Biochemist: The target is a bacterial protein with an Fe-containing alcohol dehydrogenase-like C-terminal domain, and the binder is a 67-residue minibinder.

Target: MHSMAHQLGSEYDLPHGATNAILLPYVMEFNMEACPEKFANIAKAMGVDTSAAKSIEEAAKMAVDAVRKLSKQVGIPSLKETAFNPADVEKLAEQAMRDVCTGGNPREVTKEDIMNLYMKAYEG

Starting design: MDEERRERRREKRRELIELFENFVSVVWHMLFEEDDDDGHEDFEEIAEKLREISEEIQERLRELEEQ

Computed backbone of the complex, before any changes:
Amino acid sequence: MHSMAHQLGSEYDLPHGATNAILLPYVMEFNMEACPEKFANIAKAMGVDTSAAKSIEEAAKMAVDAVRKLSKQVGIPSLKETAFNPADVEKLAEQAMRDVCTGGNPREVTKEDIMNLYMKAYEG
Amino acid sequence: MDEERRERRREKRRELIELFENFVSVVWHMLFEEDDDDGHEDFEEIAEKLREISEEIQERLRELEEQ
């Protein structure tokens, strides 16, 4: 998933911190079922009461929801508000797939998964 | 209620966004960097750092709501 932010920086000269912030909620949602304990730890660190969760998967979802809420409260933009061009999405996804085998993503990732993630971040 | 007040809010918002980007960097590290020998200690130290940043973000959000 680092490759997605790298392609945005390479293609549009966007700062890595800004692109990581935009992408994070969507990348987390994509990966939450693959490593739910890490997600639950993130939720706990944010002050979310995960003791109410009935499963580790529910606690992982609480982390995604908390990050999404915080991102909105802070006012993090969508990709639509950047130089990102949706006409480039397939090209960016192909380039990102070229690097993904070294990225260590918890899930198997396809080009179409990456295209969907970019477009979700674009639509906001 | 004027230009000075608006500029002060913009500056505080820029600082908040930068702090959130640090938060994102920590979360990204926790999710995608897992091959270290001292990973157990890293998780506890990183989780404490994440808690501190999260609390700071929320405090600054409350300050913005007061203005």

Where is the site?

Structural biologist: The binder's two helices lie on a largely helical, hydrophobic surface that includes the target's Leu24, Ile42, Leu70 and Val74. All structures and effects on binding here are computed predictions, not measurements.

Biochemist: Could you tell me whether F20R with I57L improves affinity?

Structural biologist: No, predicted affinity drops. Binder Phe20 sits among the target's Ala21, Leu70, Ser71, Val74 and Ile76. Arginine hydrogen-bonds to the backbone there but covers less of this greasy pocket, while binder Leu57 only grazes target Leu70. Either could be costly.

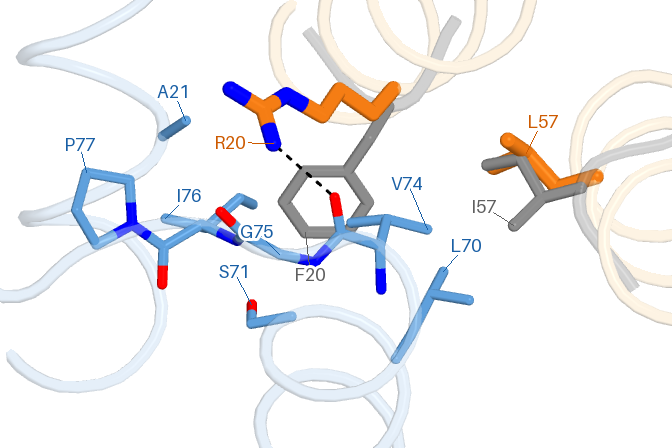
F20R and I57L near target Leu70, Val74 and Ile76, with old side chains gray, new ones orange and target residues blue. Dashes in these pictures mark polar contacts in a single prediction; the text follows the consensus of the predictions, so the two can differ.

Biochemist: Would W28L with S54T be a step backward?

Structural biologist: More like standing still, in the prediction. Leucine keeps target Asn20 and Leu24 but loses tryptophan's contacts with Met1 and His2, including a hydrogen bond. Binder Thr54 settles against target Met46, perhaps compensating.

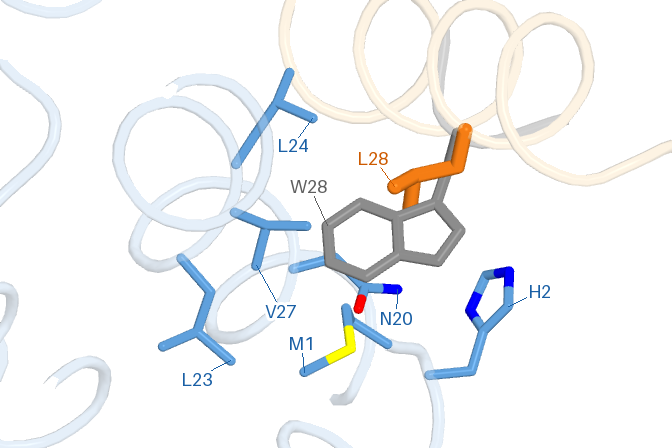
W28L near target Met1, His2, Asn20 and Leu24.

Biochemist: If I skip the F20W, F23Y, V27Y, E34R variant, do I miss a better binder?

Structural biologist: No, predicted binding declines sharply. Binder Phe23 and Val27 rested on hydrophobic target residues, including Met46 and Leu24 respectively. Neither tyrosine holds a contact, and Trp20 loses target Ala21, suggesting the larger rings fit poorly.

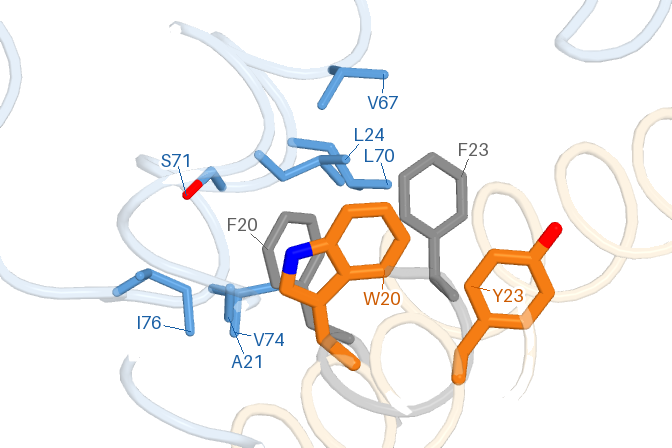
F20W and F23Y near target Ala21, Val67 and Leu70.

Biochemist: What is the net effect of R51Q with I57F?

Structural biologist: A predicted loss. Binder Gln51 still meets target Ala45, and Phe57 adds target Val74 to its Leu70 contact, so the contacts don't explain it.

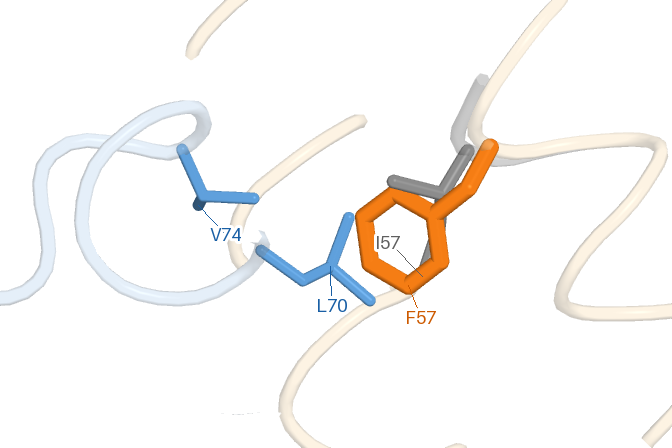
I57F beside target Leu70 and Val74.

Biochemist: Should I expect R13V, L16V, L31I and E34V to boost binding?

Structural biologist: Yes, a boost is predicted, and this becomes the working design. Binder Ile31 keeps target Phe39 and Ile42 and adds Met28. Both Ile31 and loop residue Val34 gain backbone hydrogen bonds to target Lys38. Binder Val16 keeps target Val74, while Val13 has no lasting contact. The fit around Lys38 may help, but no substitution is isolated.

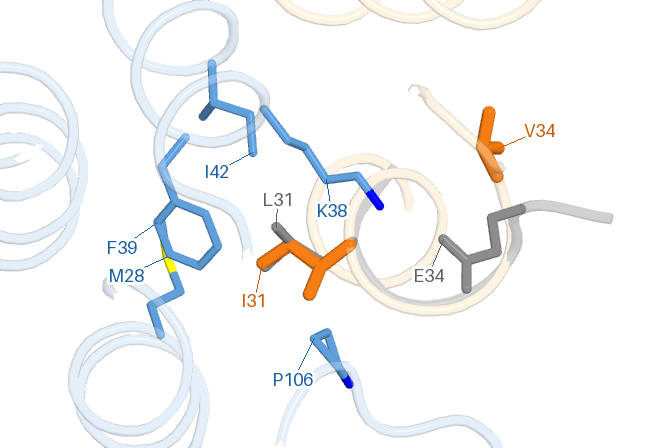
L31I and E34V near target Met28, Lys38, Phe39 and Ile42.

Biochemist: Do L50K and R51Y improve affinity?

Structural biologist: No, computed affinity falls steeply. Binder Leu50 lay on target Ile42 and Ala45. Lysine hydrogen-bonds to the Ile42 backbone, and Tyr51 extends to target Met46 and Gly47. Putting a charge against hydrophobic side chains may outweigh those gains.

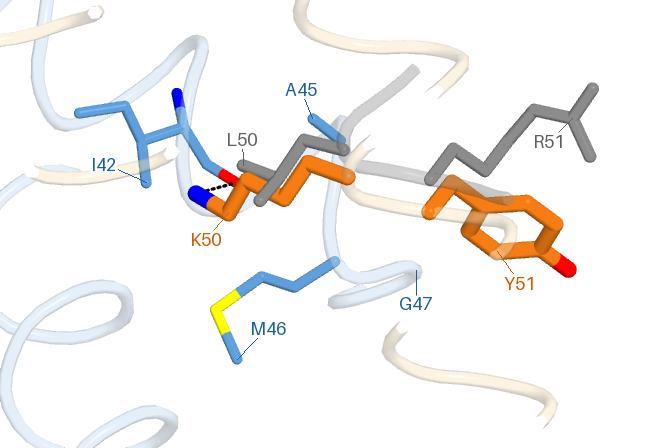
L50K and R51Y near target Ile42, Ala45 and Met46.

Biochemist: Would E21S, I31L, F32L and E33T set us back?

Structural biologist: Yes, modelled binding worsens. Binder Phe32 spanned the target's Met1, Val27, Asn105 and Pro106, which leucine lets go. Binder Leu31 keeps only target Phe39, and Ser21 loses target Gly17. Thinner packing is a likely cause.

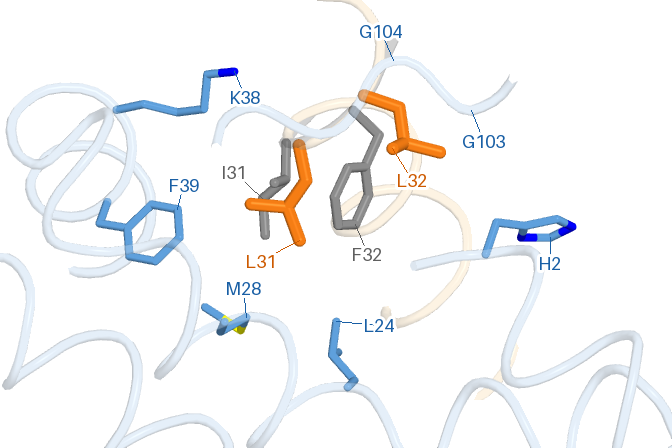
I31L and F32L near target His2, Met28 and Phe39.

Biochemist: I'm tempted to drop E21Q, E33H, A47S, L50F. Would I miss an improvement?

Structural biologist: No, predicted binding is much weaker. Binder Phe50 adds target Met46 and the other three keep similar contacts. The ring might crowd helix 2, but the contacts show no clear cause.

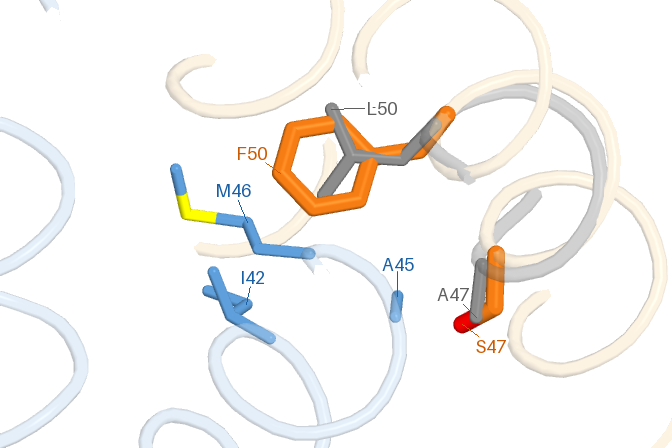
L50F and A47S near target Ile42, Ala45 and Met46.

Biochemist: What is the net effect of V24A with D42R?

Structural biologist: A predicted gain, and both join the working design. Binder Ala24 keeps target Ala21 and Leu24 but releases Asn20. Nearby, binder Glu21 gains target Ala18, and Phe23 trades target Leu70 for Leu24, so a smaller side chain may let helix 1 reseat. Binder Arg42 has no stable target contact, though it could contribute indirectly.

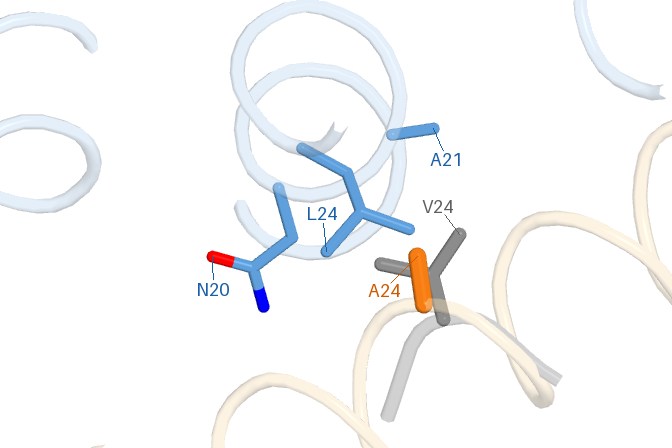
V24A beside target Asn20, Ala21 and Leu24.

Biochemist: Should W28L with A47M boost binding?

Structural biologist: No, expect little change. Binder Leu28 gives up target His2 and Leu23 but touches Asn20, Leu24 and Val27, while Met47 reaches target Asn41. Leucine again seems an adequate stand-in for tryptophan.

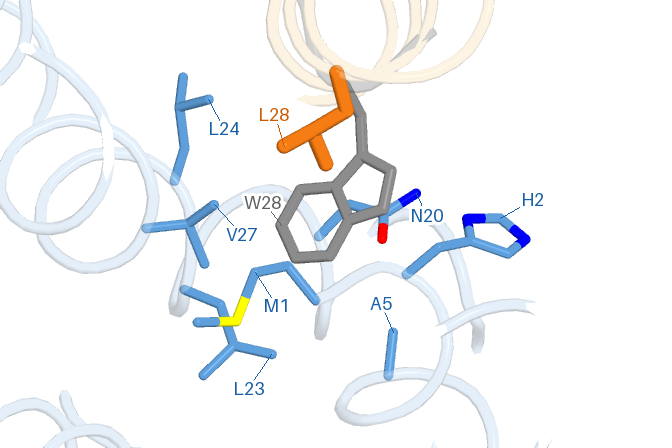
W28L near target His2, Asn20, Leu24 and Val27.

Biochemist: Is affinity improved by L50I with L61E?

Structural biologist: No, it is predicted to drop heavily. Binder Leu61 covered target Gln73 and Val74, and glutamate engages neither. Binder Ile50 meets target Met46, while helix 1 contacts with target Leu24 lapse. Losing a hydrophobic anchor may shift the whole binder.

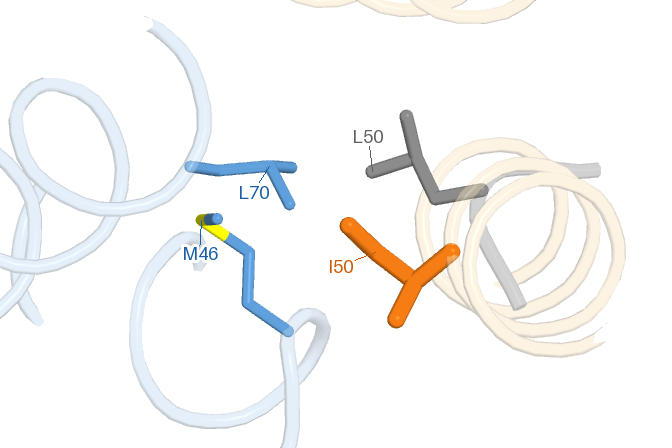
L50I near target Met46 and Leu70, with the old binder laid onto the new pose.

Biochemist: Would W28V with V34E be a step backward?

Structural biologist: Yes, predicted binding worsens. Binder Val28 touches only target Met1, perhaps being too short to fill the space leucine could. Binder Glu34 loses the backbone hydrogen bond to target Lys38 and forms no steady salt bridge.

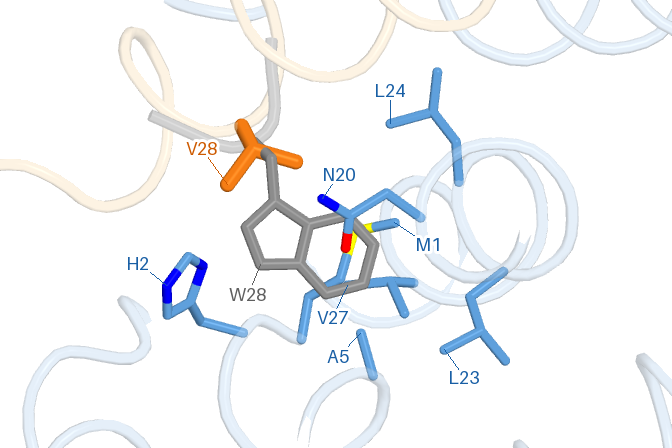
W28V near target Met1, His2, Asn20 and Val27.

Biochemist: Would leaving out F32V, R51I, S54L, I57Y cost me a better binder?

Structural biologist: No, modelled binding declines markedly. Binder Val32 abandons the phenylalanine's patch around target Met1 and Pro106, and Ile51 only brushes target Ala45. Binder Leu54 and Tyr57 make new contacts around target Leu70, apparently without making up the difference.

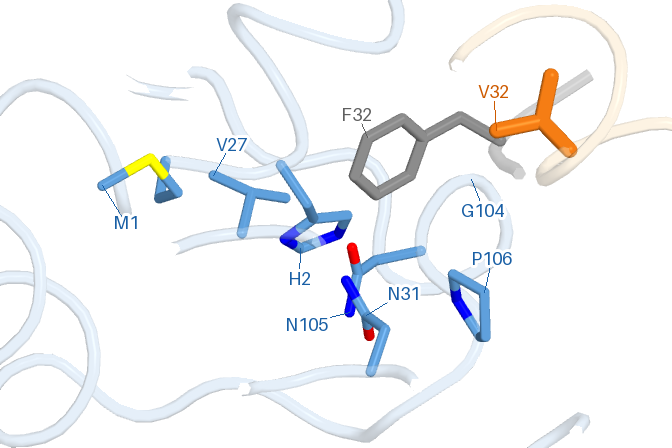
F32V near target Met1, His2, Val27 and Pro106.

Biochemist: What do W28H, E33H, I57M and L61F do on balance?

Structural biologist: They give a large predicted loss. Binder Met57 and Phe61 preserve their predecessors' contacts, and position 33 stays unengaged. Binder His28 loses all of tryptophan's packing, making this smaller, more polar ring the main suspect.

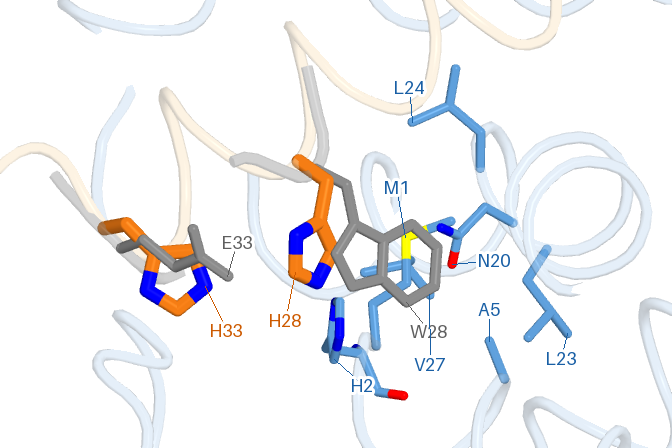
W28H and E33H near target His2, Asn20, Leu23 and Val27.

Biochemist: Should I expect a boost from F20R, E21D, S25T and V27I?

Structural biologist: No, expect a steep decline. Binder Thr25 hydrogen-bonds to target Asn20, Ile27 adds target Ile42, and Asp21 keeps its neighbours. But Arg20 again loses the target's Ala21, Leu70 and Ser71, suggesting that pocket prefers phenylalanine.

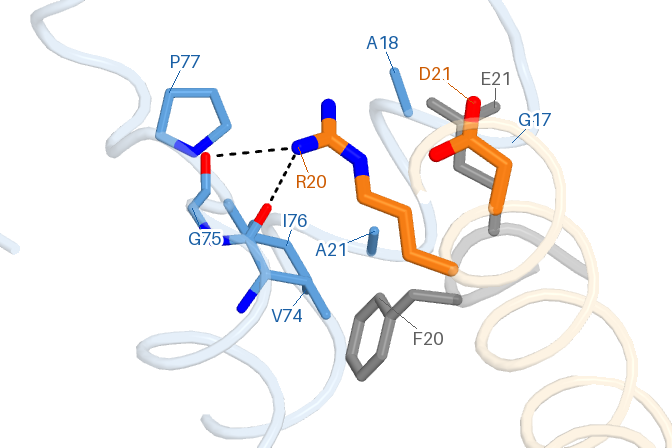
F20R and E21D near target Gly17, Ala21, Val74 and Ile76.

Biochemist: Does I31V with F43W improve affinity?

Structural biologist: No, computed affinity is steady. Binder Val31 retains target Phe39 and the Lys38 hydrogen bond but loses Pro106. Binder Trp43 spreads from target Lys38 onto Asn41 and Ile42, possibly offsetting that.

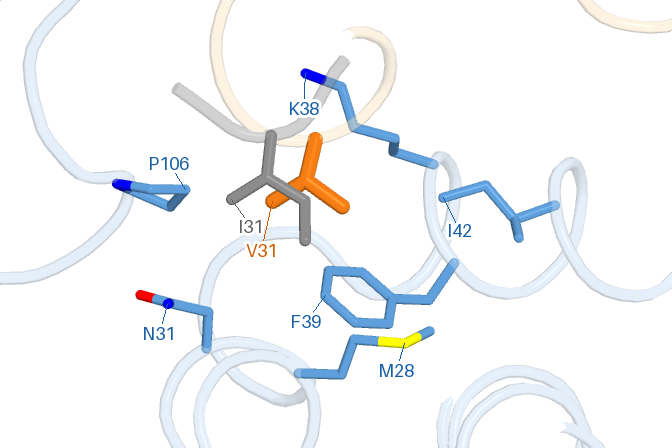
I31V near target Lys38, Phe39 and Pro106.

Biochemist: Would S25Y with M30D be a setback?

Structural biologist: Yes, a big one in the prediction. Binder Met30 lay against target Ile42, with a backbone hydrogen bond to Lys38. Aspartate loses both, and binder Ile31 lets go of target Lys38 and Phe39. Tyr25 finds no partner. A short, charged side chain probably suits this spot poorly.

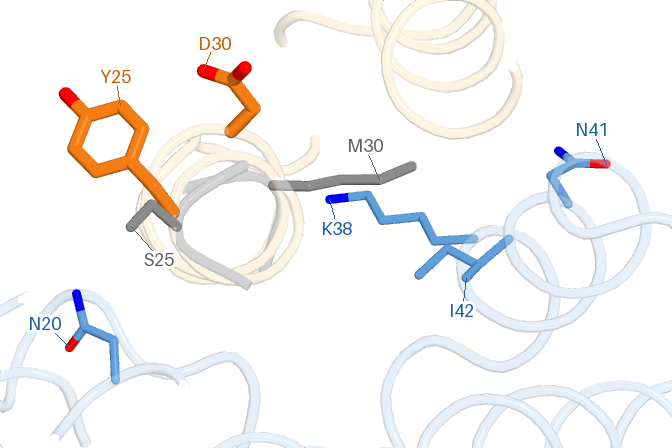
M30D and S25Y near target Asn20, Lys38 and Ile42.

Biochemist: Suppose I drop E21K, M30I, F32I, S54I. Am I passing up a better binder?

Structural biologist: No, predicted binding declines. Binder Lys21, Ile30 and Ile54 keep the old contacts, whereas Ile32 merely skims target His2 and Gly104. The missing ring is the likeliest explanation.

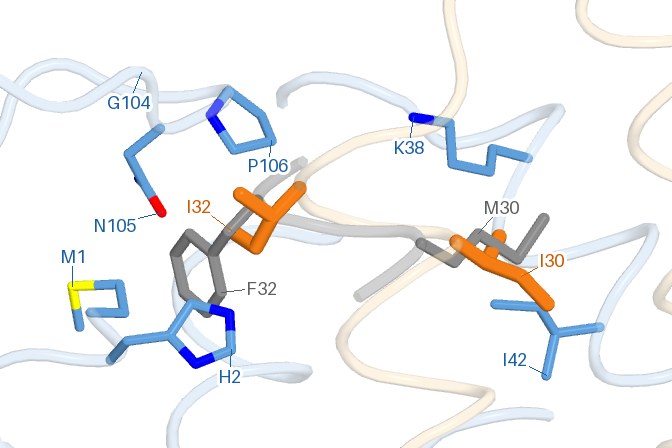
F32I and M30I near target His2, Lys38, Ile42 and Pro106.

Biochemist: What is the net effect of F23V with I31L?

Structural biologist: A net loss is predicted. Binder Val23 reaches neither target Leu24 nor Met46, as phenylalanine did. Binder Leu31 swaps target Pro106 for Ile42 and keeps its hydrogen bond, so I suspect position 23 more.

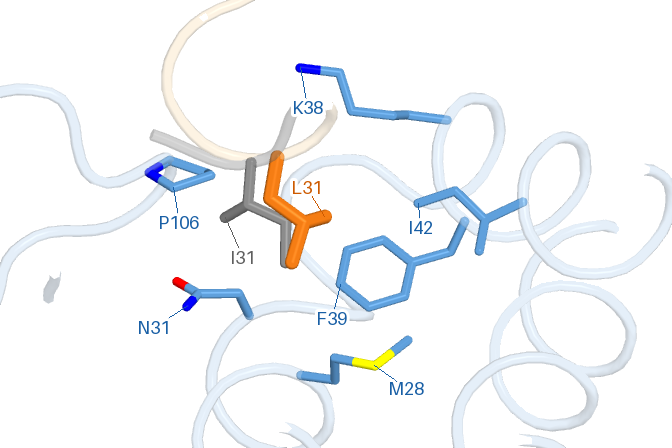
I31L near target Lys38, Phe39, Ile42 and Pro106.

Biochemist: Which design comes out best overall?

Structural biologist: The one carrying R13V, L16V, V24A, L31I, E34V and D42R. It is predicted to bind better than the start, with a confidently modelled interface.

Final design: MDEERRERRREKVREVIELFENFASVVWHMIFEVDDDDGHERFEEIAEKLREISEEIQERLRELEEQ

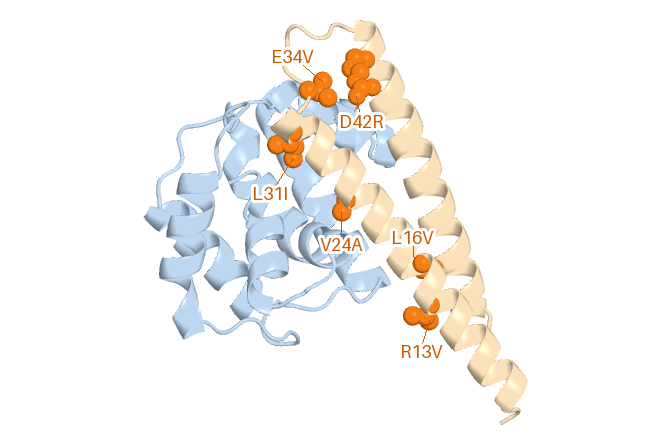
The final complex, with the target pale blue, the binder pale orange and side chains that differ from the start as orange spheres.

Biochemist: So what does this target want from a binder?

Structural biologist: The predictions favor a hydrophobic face on helix 1, though substitutions came in groups, so individual preferences are inferred. Binder Phe20 fills the target's Leu70, Val74 and Ile76 pocket, Phe23 bridges Leu24 and Met46, and Phe32 covers Met1 and Pro106. Between them, the binder does well with a small residue at 24, valine at 27, and tryptophan or leucine at 28. Binder Met30, a beta-branched Ile31 or Val31, and Val34 support backbone hydrogen bonds to target Lys38. On helix 2, the predictions favor keeping Leu50, Ile57 and Leu61.

They disfavor charge at binder positions 20, 30, 50 and 61, smaller aliphatic replacements for Phe23 or Phe32, and valine or histidine at 28. Bulkier rings and extra hydrogen bonds are no guarantee of better predicted binding, especially when hydrophobic packing is given up for them.